The target is a YwbE family protein.

Target sequence: MSLEARAGTEPKRSGTEAEAIGSRRSMDGKNRKDIKPGMKVEIILKRDQKTGKLTEGVVKEILTNSSFHPHGIKVRLADGQVGRVARIVG

Starting nanobody, numbered sequentially along the chain: EVQLVESGGGLVQTGDSLRLSCAASGSIDSYSSLAWFRQAPGKQRELVARVLSSGSTQYADFAKVRFTISRDTAKQTVYLQMSSLRPEDTAVYYCAVQRRSDYYWGQGTQVTVSS

Predicted starting complex, target first:
């Protein structure tokens, strides 16, 4: 889950109220402002979308231009892999 | 929709063990990760333990020796085994699951450790 702490008053609501789940809302990777090159993240590769398998890596480049994406900001990792952030590690 | 129900909390003494359970409404095999968090009064909620779909585990420093996260896929249940409990472990413990970038919480179960 996202992290260090996450406040949310409800089950089911993704990305909301969940400031505490390893996964404060800022750690779920949906807001572009929370992601910087050099951060360690867990992403979901396109080939892993059905399973939700997480791949860990370091952000090299942020590919999503909008400030928010409901399925996670798209990034390129230092090793070249591309996917949507599901968790910001640090 | 994911529903999570924690149980197993309570009042225990320093040195006791306690196992928390979290029943999930859906298949826990389908989640990207499963986790336990805790929140003590006046503090931010913090990760205790997390298990990825790969089987890899992650623990907070305070939990590495004394706590174990596990799961029983037949029962759709996530566990947190806590040993050598201390008063500073007093907190509300929350079960959490991650489906891709979406995160779902239980309502929490209170653990109180008396000296």
């Amino acid at each position: 889950m996202s992290l260090e702490a996450r406040a949310g008053t409800e089950p089911k609501r993704s990305g909301t109220e969940a400031e505490a789940i390893g996964s404060r809302r800022s750690m779920d990777g949906k807001n572009r402002k929370d992601i910087k090159p050099g951060m360690k993240v867990e992403i979901i590769l396109k080939r892993d979308q059905k399973t939700g398998k997480l791949t860990e890596g370091v952000v090299k480049e942020i590919l999503t231009n909008s400030s928010f994406h409901p399925h996670g900001i798209k990034v390129r990792l230092a090793d070249g892999q591309v996917g949507r952030v599901a968790r910001i590690v640090g | 929709e994911v529903q999570l129900v924690e149980s197993g909390g309570g009042l225990v003494q320093t040195g006791d063990s306690l196992r928390l359970s979290c029943a999930a409404s859906g298949s826990i095999d389908s989640y990207s990760s499963l986790a336990w968090f805790r929140q003590a009064p006046g503090k931010q909620r913090e990760l205790v333990a997390r298990v990825l779909s790969s089987g890899s585990t992650q623990y907070a420093d305070f939990a590495k020796v004394r706590f174990t996260i596990s799961r029983d896929t037949a029962k759709q249940t996530v566990y947190l085994q806590m040993s050598s409990l201390r008063p500073e472990d007093t907190a509300v413990y929350y079960c959490a699951v991650q489906r891709r970038s979406d995160y779902y919480w239980g309502q929490g179960t209170q653990v109180t450790v008396s000296s």

All structures and changes in binding described here come from computation, and none has been measured.

The first variant swaps R to M at position 50, in the binder's CDR2, and predicted binding is weaker. R50 forms a salt bridge with the target's E42 and lies against its R87, despite their like charges. Methionine is uncharged, and the variant has no reliable placement on the target, so the salt bridge probably matters. The starting design remains the baseline.

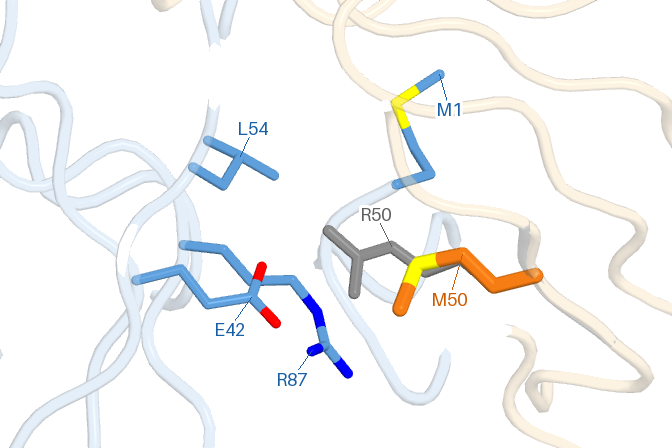
R to M at position 50, laid onto the earlier pose near the target's E42, L54 and R87, with the old side chain gray, the new one orange and target residues blue. Dashes in these pictures mark polar contacts in a single prediction; some don't hold up in repeat predictions, and the text doesn't count them.

With A to I at position 96, at the base of CDR3, predicted affinity increases sharply. Neither residue makes a lasting contact with the target, but the binder repositions, and its Y103 leaves the target's I21. The contacts do not explain the gain, though a larger, branched side chain might brace the loop. This variant becomes the baseline.

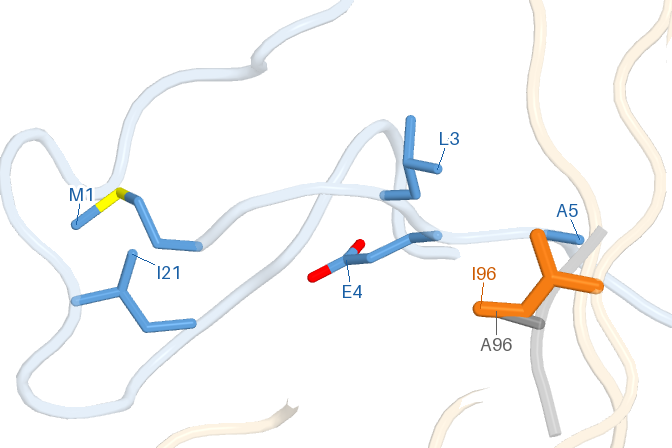
A to I at position 96, with the target's L3, E4, A5 and I21.

Swapping R to A at position 100, in CDR3, is predicted to diminish binding greatly. R100 rests against the target's I44 and G52 and hydrogen-bonds to the backbone of its Q49 and K50. Alanine has neither arginine's reach nor its side-chain hydrogen-bond donors, which may be why no dependable binding mode emerges. R100 stays.

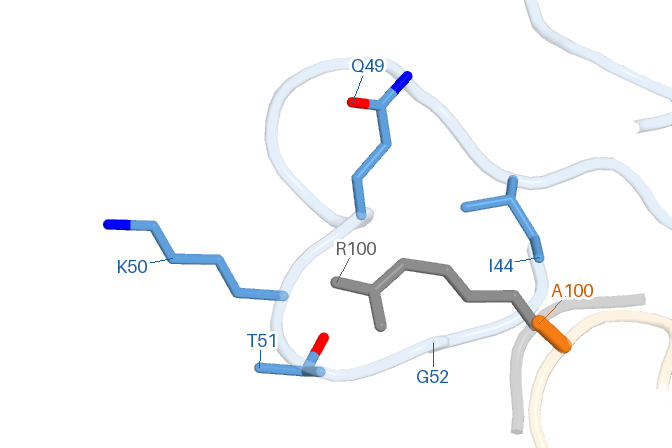
R to A at position 100, with the target's I44, Q49, K50 and G52.

Q to N at position 98, also in CDR3, makes predicted binding much weaker. In the baseline, Q98 hydrogen-bonds to the backbone of the target's A86, whereas the variant's placement is uncertain. Asparagine offers the same amide on a chain one carbon shorter, so it may fall short of that partner. The swap is dropped.

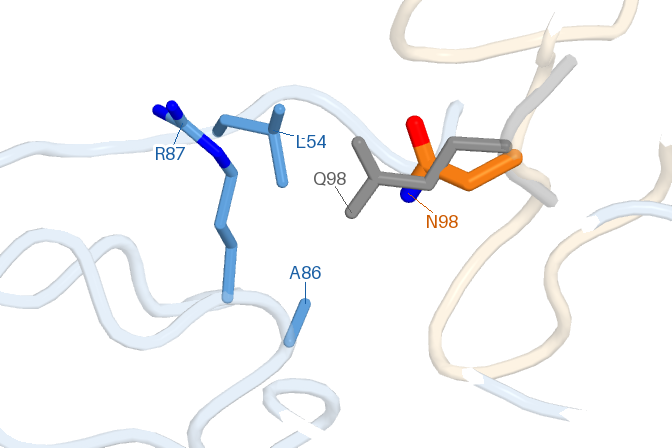
Q to N at position 98, laid onto the earlier pose beside the target's L54, A86 and R87.

When the swap is I to M at position 96, predicted affinity decreases steeply. The binder's I96 has no stable target contact to lose, yet the modelled complex becomes unreliable. Both residues are hydrophobic, so isoleucine's compact, branched shape may be what sets it apart from flexible methionine and small alanine. The baseline keeps I96.

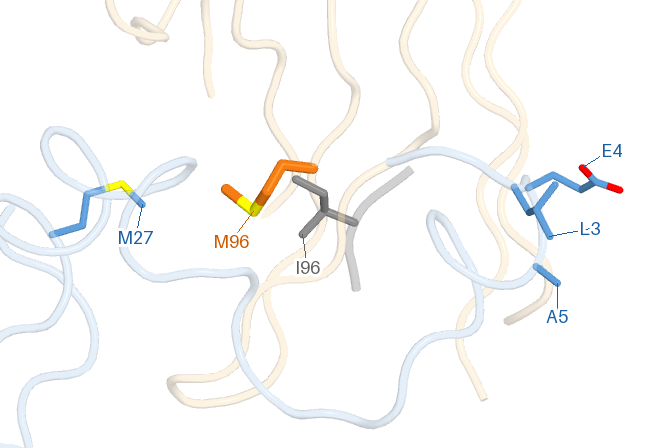
I to M at position 96, with the target's L3, E4, A5 and M27.

The next variant pairs I to R at position 96 with Q to I at position 98, and predicted binding is far weaker. One swap puts a charge at the base of CDR3, while the other removes the amide from the residue that bonds to the target's A86 backbone. The binder's placement becomes doubtful, and either swap could be responsible. Neither is kept.

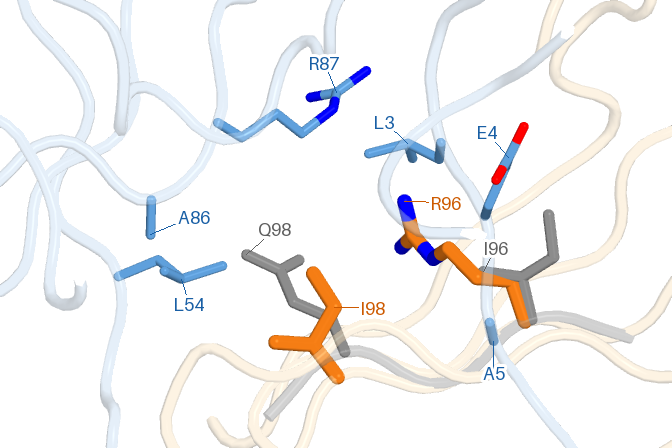
I to R at position 96 and Q to I at position 98, laid onto the earlier pose with the target's L3, E4, A5, L54, A86 and R87.

Y to L at position 104, at the end of CDR3, is predicted to diminish binding severely. Y104 does not consistently touch the target, so lost contacts cannot account for the variant's uncertain placement. The aromatic ring may instead support the loop from within the nanobody. Tyrosine stays.

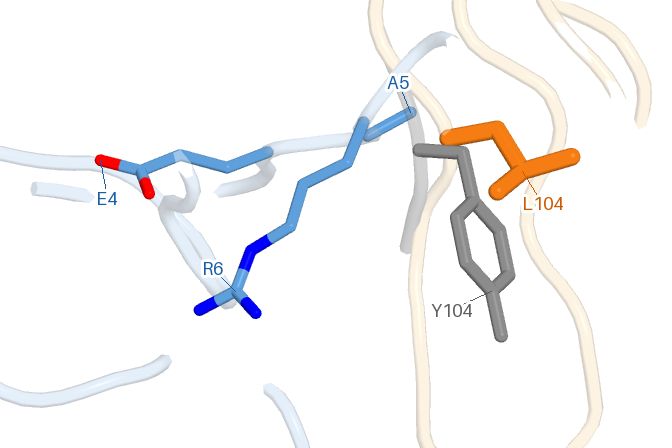
Y to L at position 104, laid onto the earlier pose near the target's E4, A5 and R6.

A swap of L to M at position 34, in CDR1, is predicted to boost binding. Neither side chain holds a contact with the target. The binder settles differently, and its S101 moves off the target's A86, which does not explain the improvement. Methionine may alter the nanobody's internal packing and thereby how its loops are presented. M34 joins I96 in the baseline.

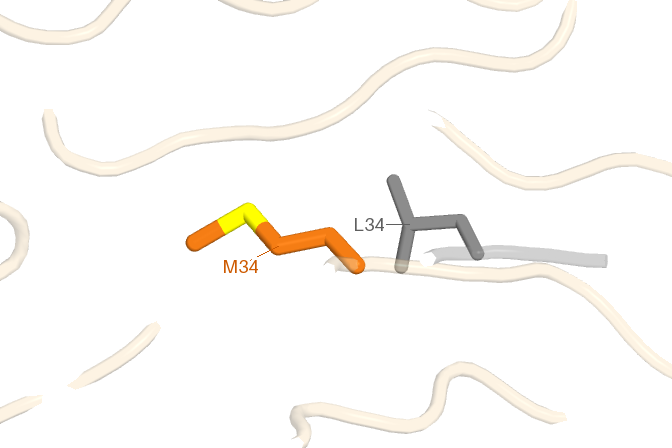
L to M at position 34, with no target residue near enough to be drawn.

Combining D to E at position 29 with Y to F at position 31, both in CDR1, gives weaker predicted binding. D29 and Y31 only graze the target's T51, and after the binder shifts, neither replacement keeps a regular contact. The swaps are chemically mild, adding a carbon and removing a hydroxyl, and the loss cannot be assigned to one of them. The baseline is unchanged.

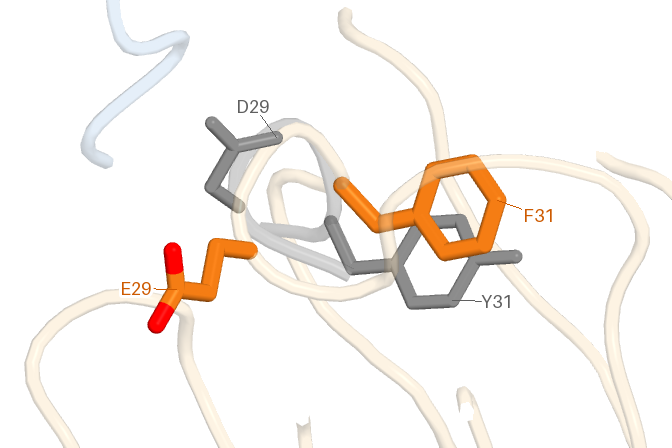
D to E at position 29 and Y to F at position 31, with no target residue close enough to appear.

For Y to M at position 31 together with R to Y at position 100, predicted affinity decreases greatly. Y31 only brushes the target's T51, while R100 lies on its I44 and bonds to its Q49 and K50 backbone. The variant has no trustworthy placement. Losing arginine is a plausible cause, given the earlier alanine result, but the swap at 31 may contribute. Both are discarded.

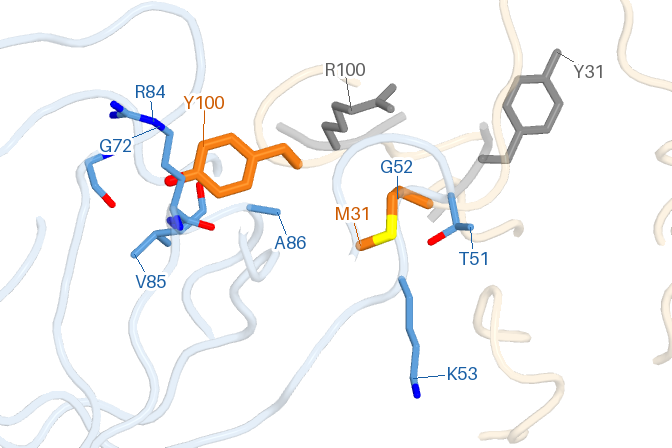
Y to M at position 31 and R to Y at position 100, laid onto the earlier pose with target residues including T51, G52, R84 and A86.

With S to Y at position 101 and Y to F at position 103, both in CDR3, predicted binding is stronger. Previously, S101 touches the target's K30, and Y103 touches its D28 and hydrogen-bonds to its A86 backbone. Now Y101 lies against the target's I44, H71, R84 and A86 and hydrogen-bonds to its Q49. F103 lacks the bond to A86 but nestles among the target's R24, M27, D28 and R87.

As the binder shifts, its framework F37 also meets the target's M27, and its Q98 meets the target's L54. Aromatic rings suit both hydrophobic side chains and the long stems of arginines, so broader packing probably explains the gain, although the credit cannot be divided between the swaps. Both enter the baseline.

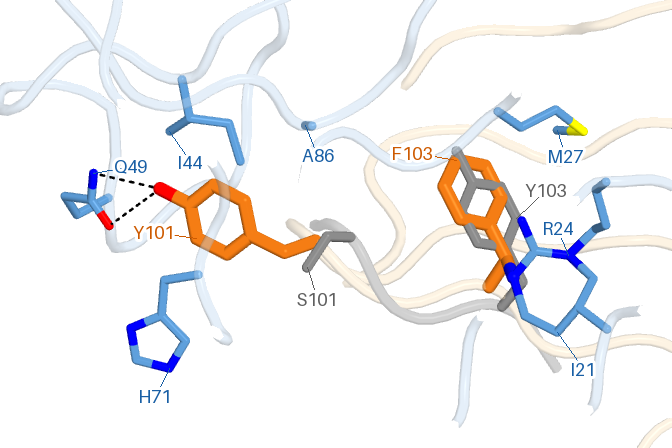
S to Y at position 101 and Y to F at position 103, with the target's I21, R24, M27, I44, Q49, H71 and A86.

Predicted affinity falls sharply with S to M at position 32, in CDR1. S32 hydrogen-bonds to the backbone of the target's G52 and sits against its L54. Methionine has no hydroxyl and may be too bulky for so close an approach, which would fit the absence of a convincing modelled complex. S32 is retained.

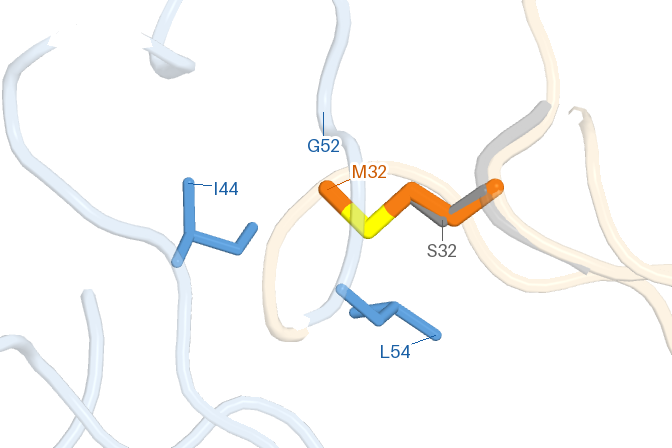
S to M at position 32, laid onto the earlier pose by the target's I44, G52 and L54.

Another variant combines L to Q at position 52, in CDR2, with Y to Q at position 101, and is predicted to diminish binding greatly. L52 only skims the target's L54, whereas Y101 covers the patch around its I44, H71, R84 and A86. Glutamine can hydrogen-bond but lacks a ring's broad face, and the binder's placement becomes uncertain. Losing Y101 seems the likelier cause, though neither swap is tested alone. The baseline stands.

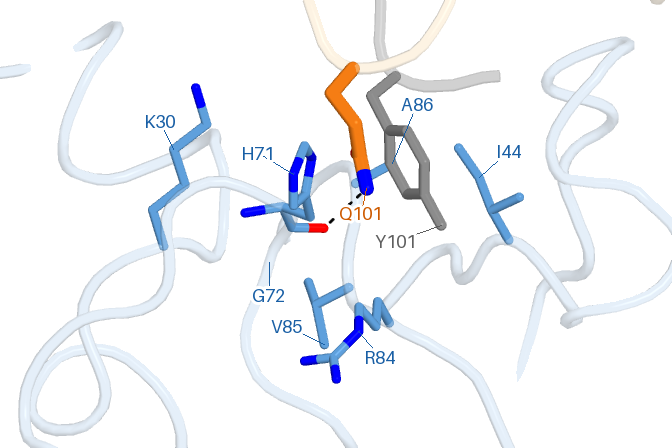
Y to Q at position 101, with target residues including I44, H71, R84 and A86.

F to R at position 103 leaves predicted binding much weaker. The binder's F103 is surrounded by the target's R24, M27, D28 and R87. Arginine could in principle pair with D28, but it removes the ring and brings a positive charge near the target's arginines. No reliable complex results, and the swap is dropped.

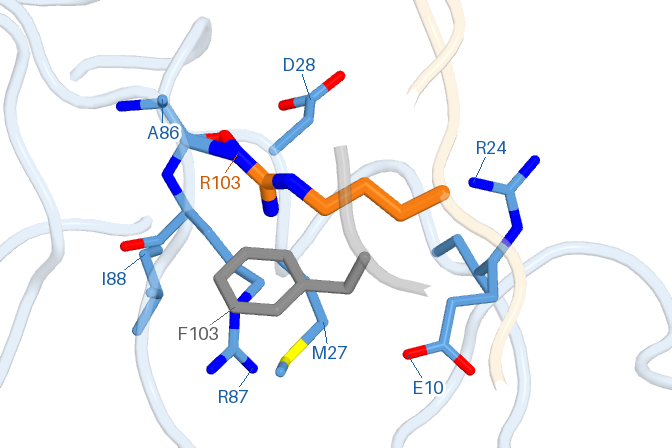
F to R at position 103, with target residues including R24, M27, D28 and R87.

With F to A at position 103, predicted affinity again decreases steeply, and the placement is unreliable. Alanine adds no charge, so repulsion cannot be the whole story at this position. More likely, the ring is needed to fill the space beside the target's M27 and the stems of its R24 and R87. F103 remains.

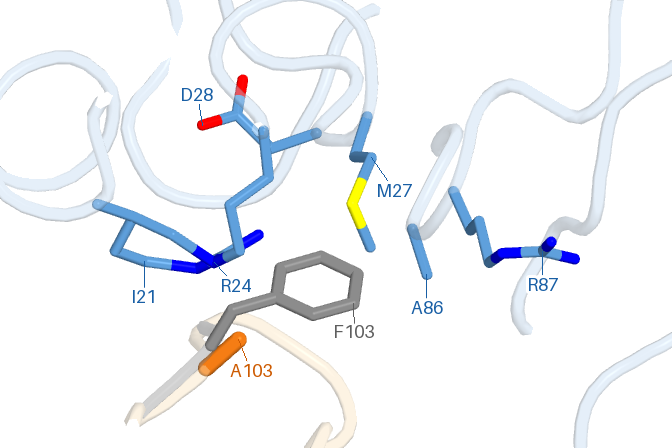
F to A at position 103, laid onto the earlier pose among the target's R24, M27, D28 and R87.

Swapping R to K at position 50 makes predicted binding far weaker. Although the binder shifts, K50 keeps the salt bridge to the target's E42 and still lies against its like-charged R87, so the contacts do not explain the loss. Arginine's flat guanidinium group, absent from both lysine and methionine, may pair better with E42 or stack better on R87. The baseline keeps R50.

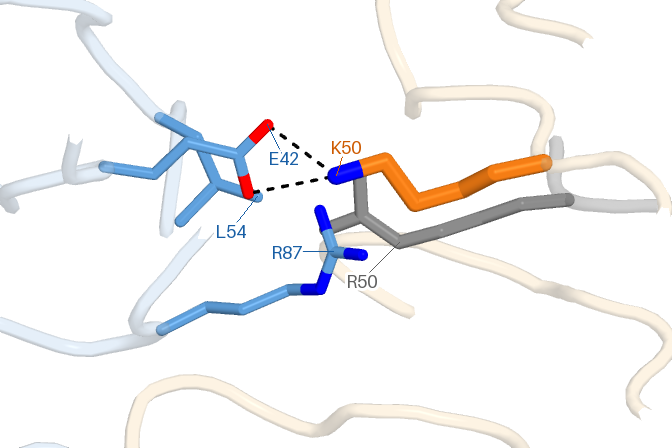
R to K at position 50, with the target's E42, L54 and R87.

F to Q at position 103 is predicted to diminish binding substantially. The ring's contacts with the target's R24, M27, D28 and R87 give way to an ill-defined complex. Charged, small and neutral polar replacements all fare badly here, suggesting that the site favors a broad nonpolar face. This swap is not kept.

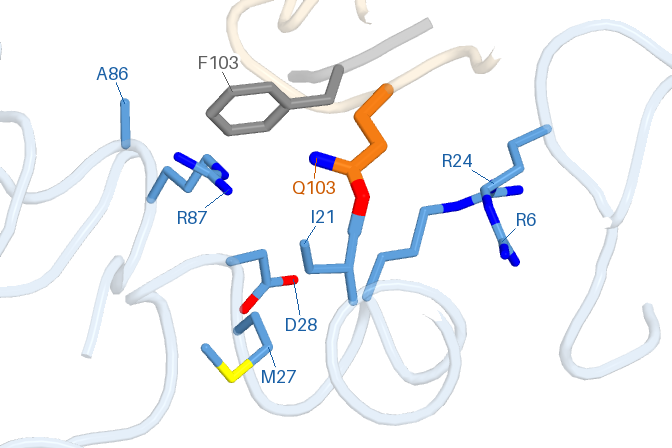
F to Q at position 103, with target residues including R24, M27, D28 and R87.

The best design overall carries L to M at position 34, A to I at position 96, S to Y at position 101 and Y to F at position 103. Its predicted binding is far stronger than that of the starting nanobody, and its interface is modelled with confidence.

Final sequence: EVQLVESGGGLVQTGDSLRLSCAASGSIDSYSSMAWFRQAPGKQRELVARVLSSGSTQYADFAKVRFTISRDTAKQTVYLQMSSLRPEDTAVYYCIVQRRYDFYWGQGTQVTVSS

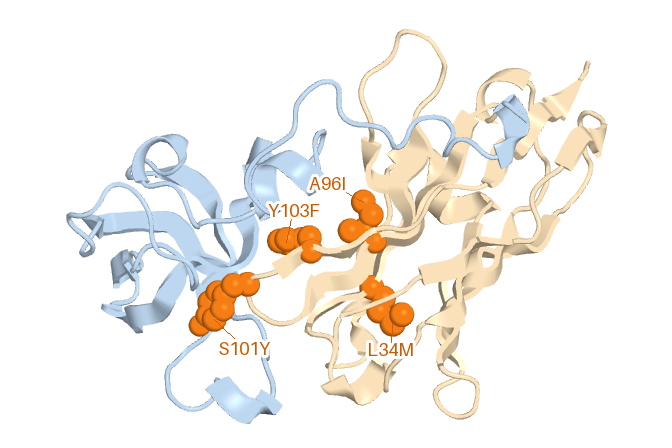
The whole final complex, with the target pale blue, the binder pale orange and the side chains that differ from the start as orange spheres.

Against this target, the predictions favor an interface centered on CDR3, with tyrosine at binder position 101 covering the target's I44, H71, R84 and A86, and phenylalanine at 103 among its R24, M27, D28 and R87. They also favor hydrogen bonds to the target's backbone, from the binder's small S32 to G52, its Q98 to A86 and its long R100 to Q49 and K50. Arginine is preferred at binder position 50, opposite the target's E42. The binder's D102 forms a salt bridge with the target's K30, and its framework F37, R45 and Q107 touch the target's M27, S23 and R6, respectively, though none of these binder residues is varied.

Away from direct contact, the predictions favor I96, M34 and Y104 in the binder, perhaps as supports for its loops. They disfavor bulk at 32, shorter side chains at 98 and 100, and nonaromatic residues at 103. Even conservative swaps, such as lysine at 50 or methionine at 96, are best avoided, since matching charge or hydrophobicity alone does not preserve predicted affinity.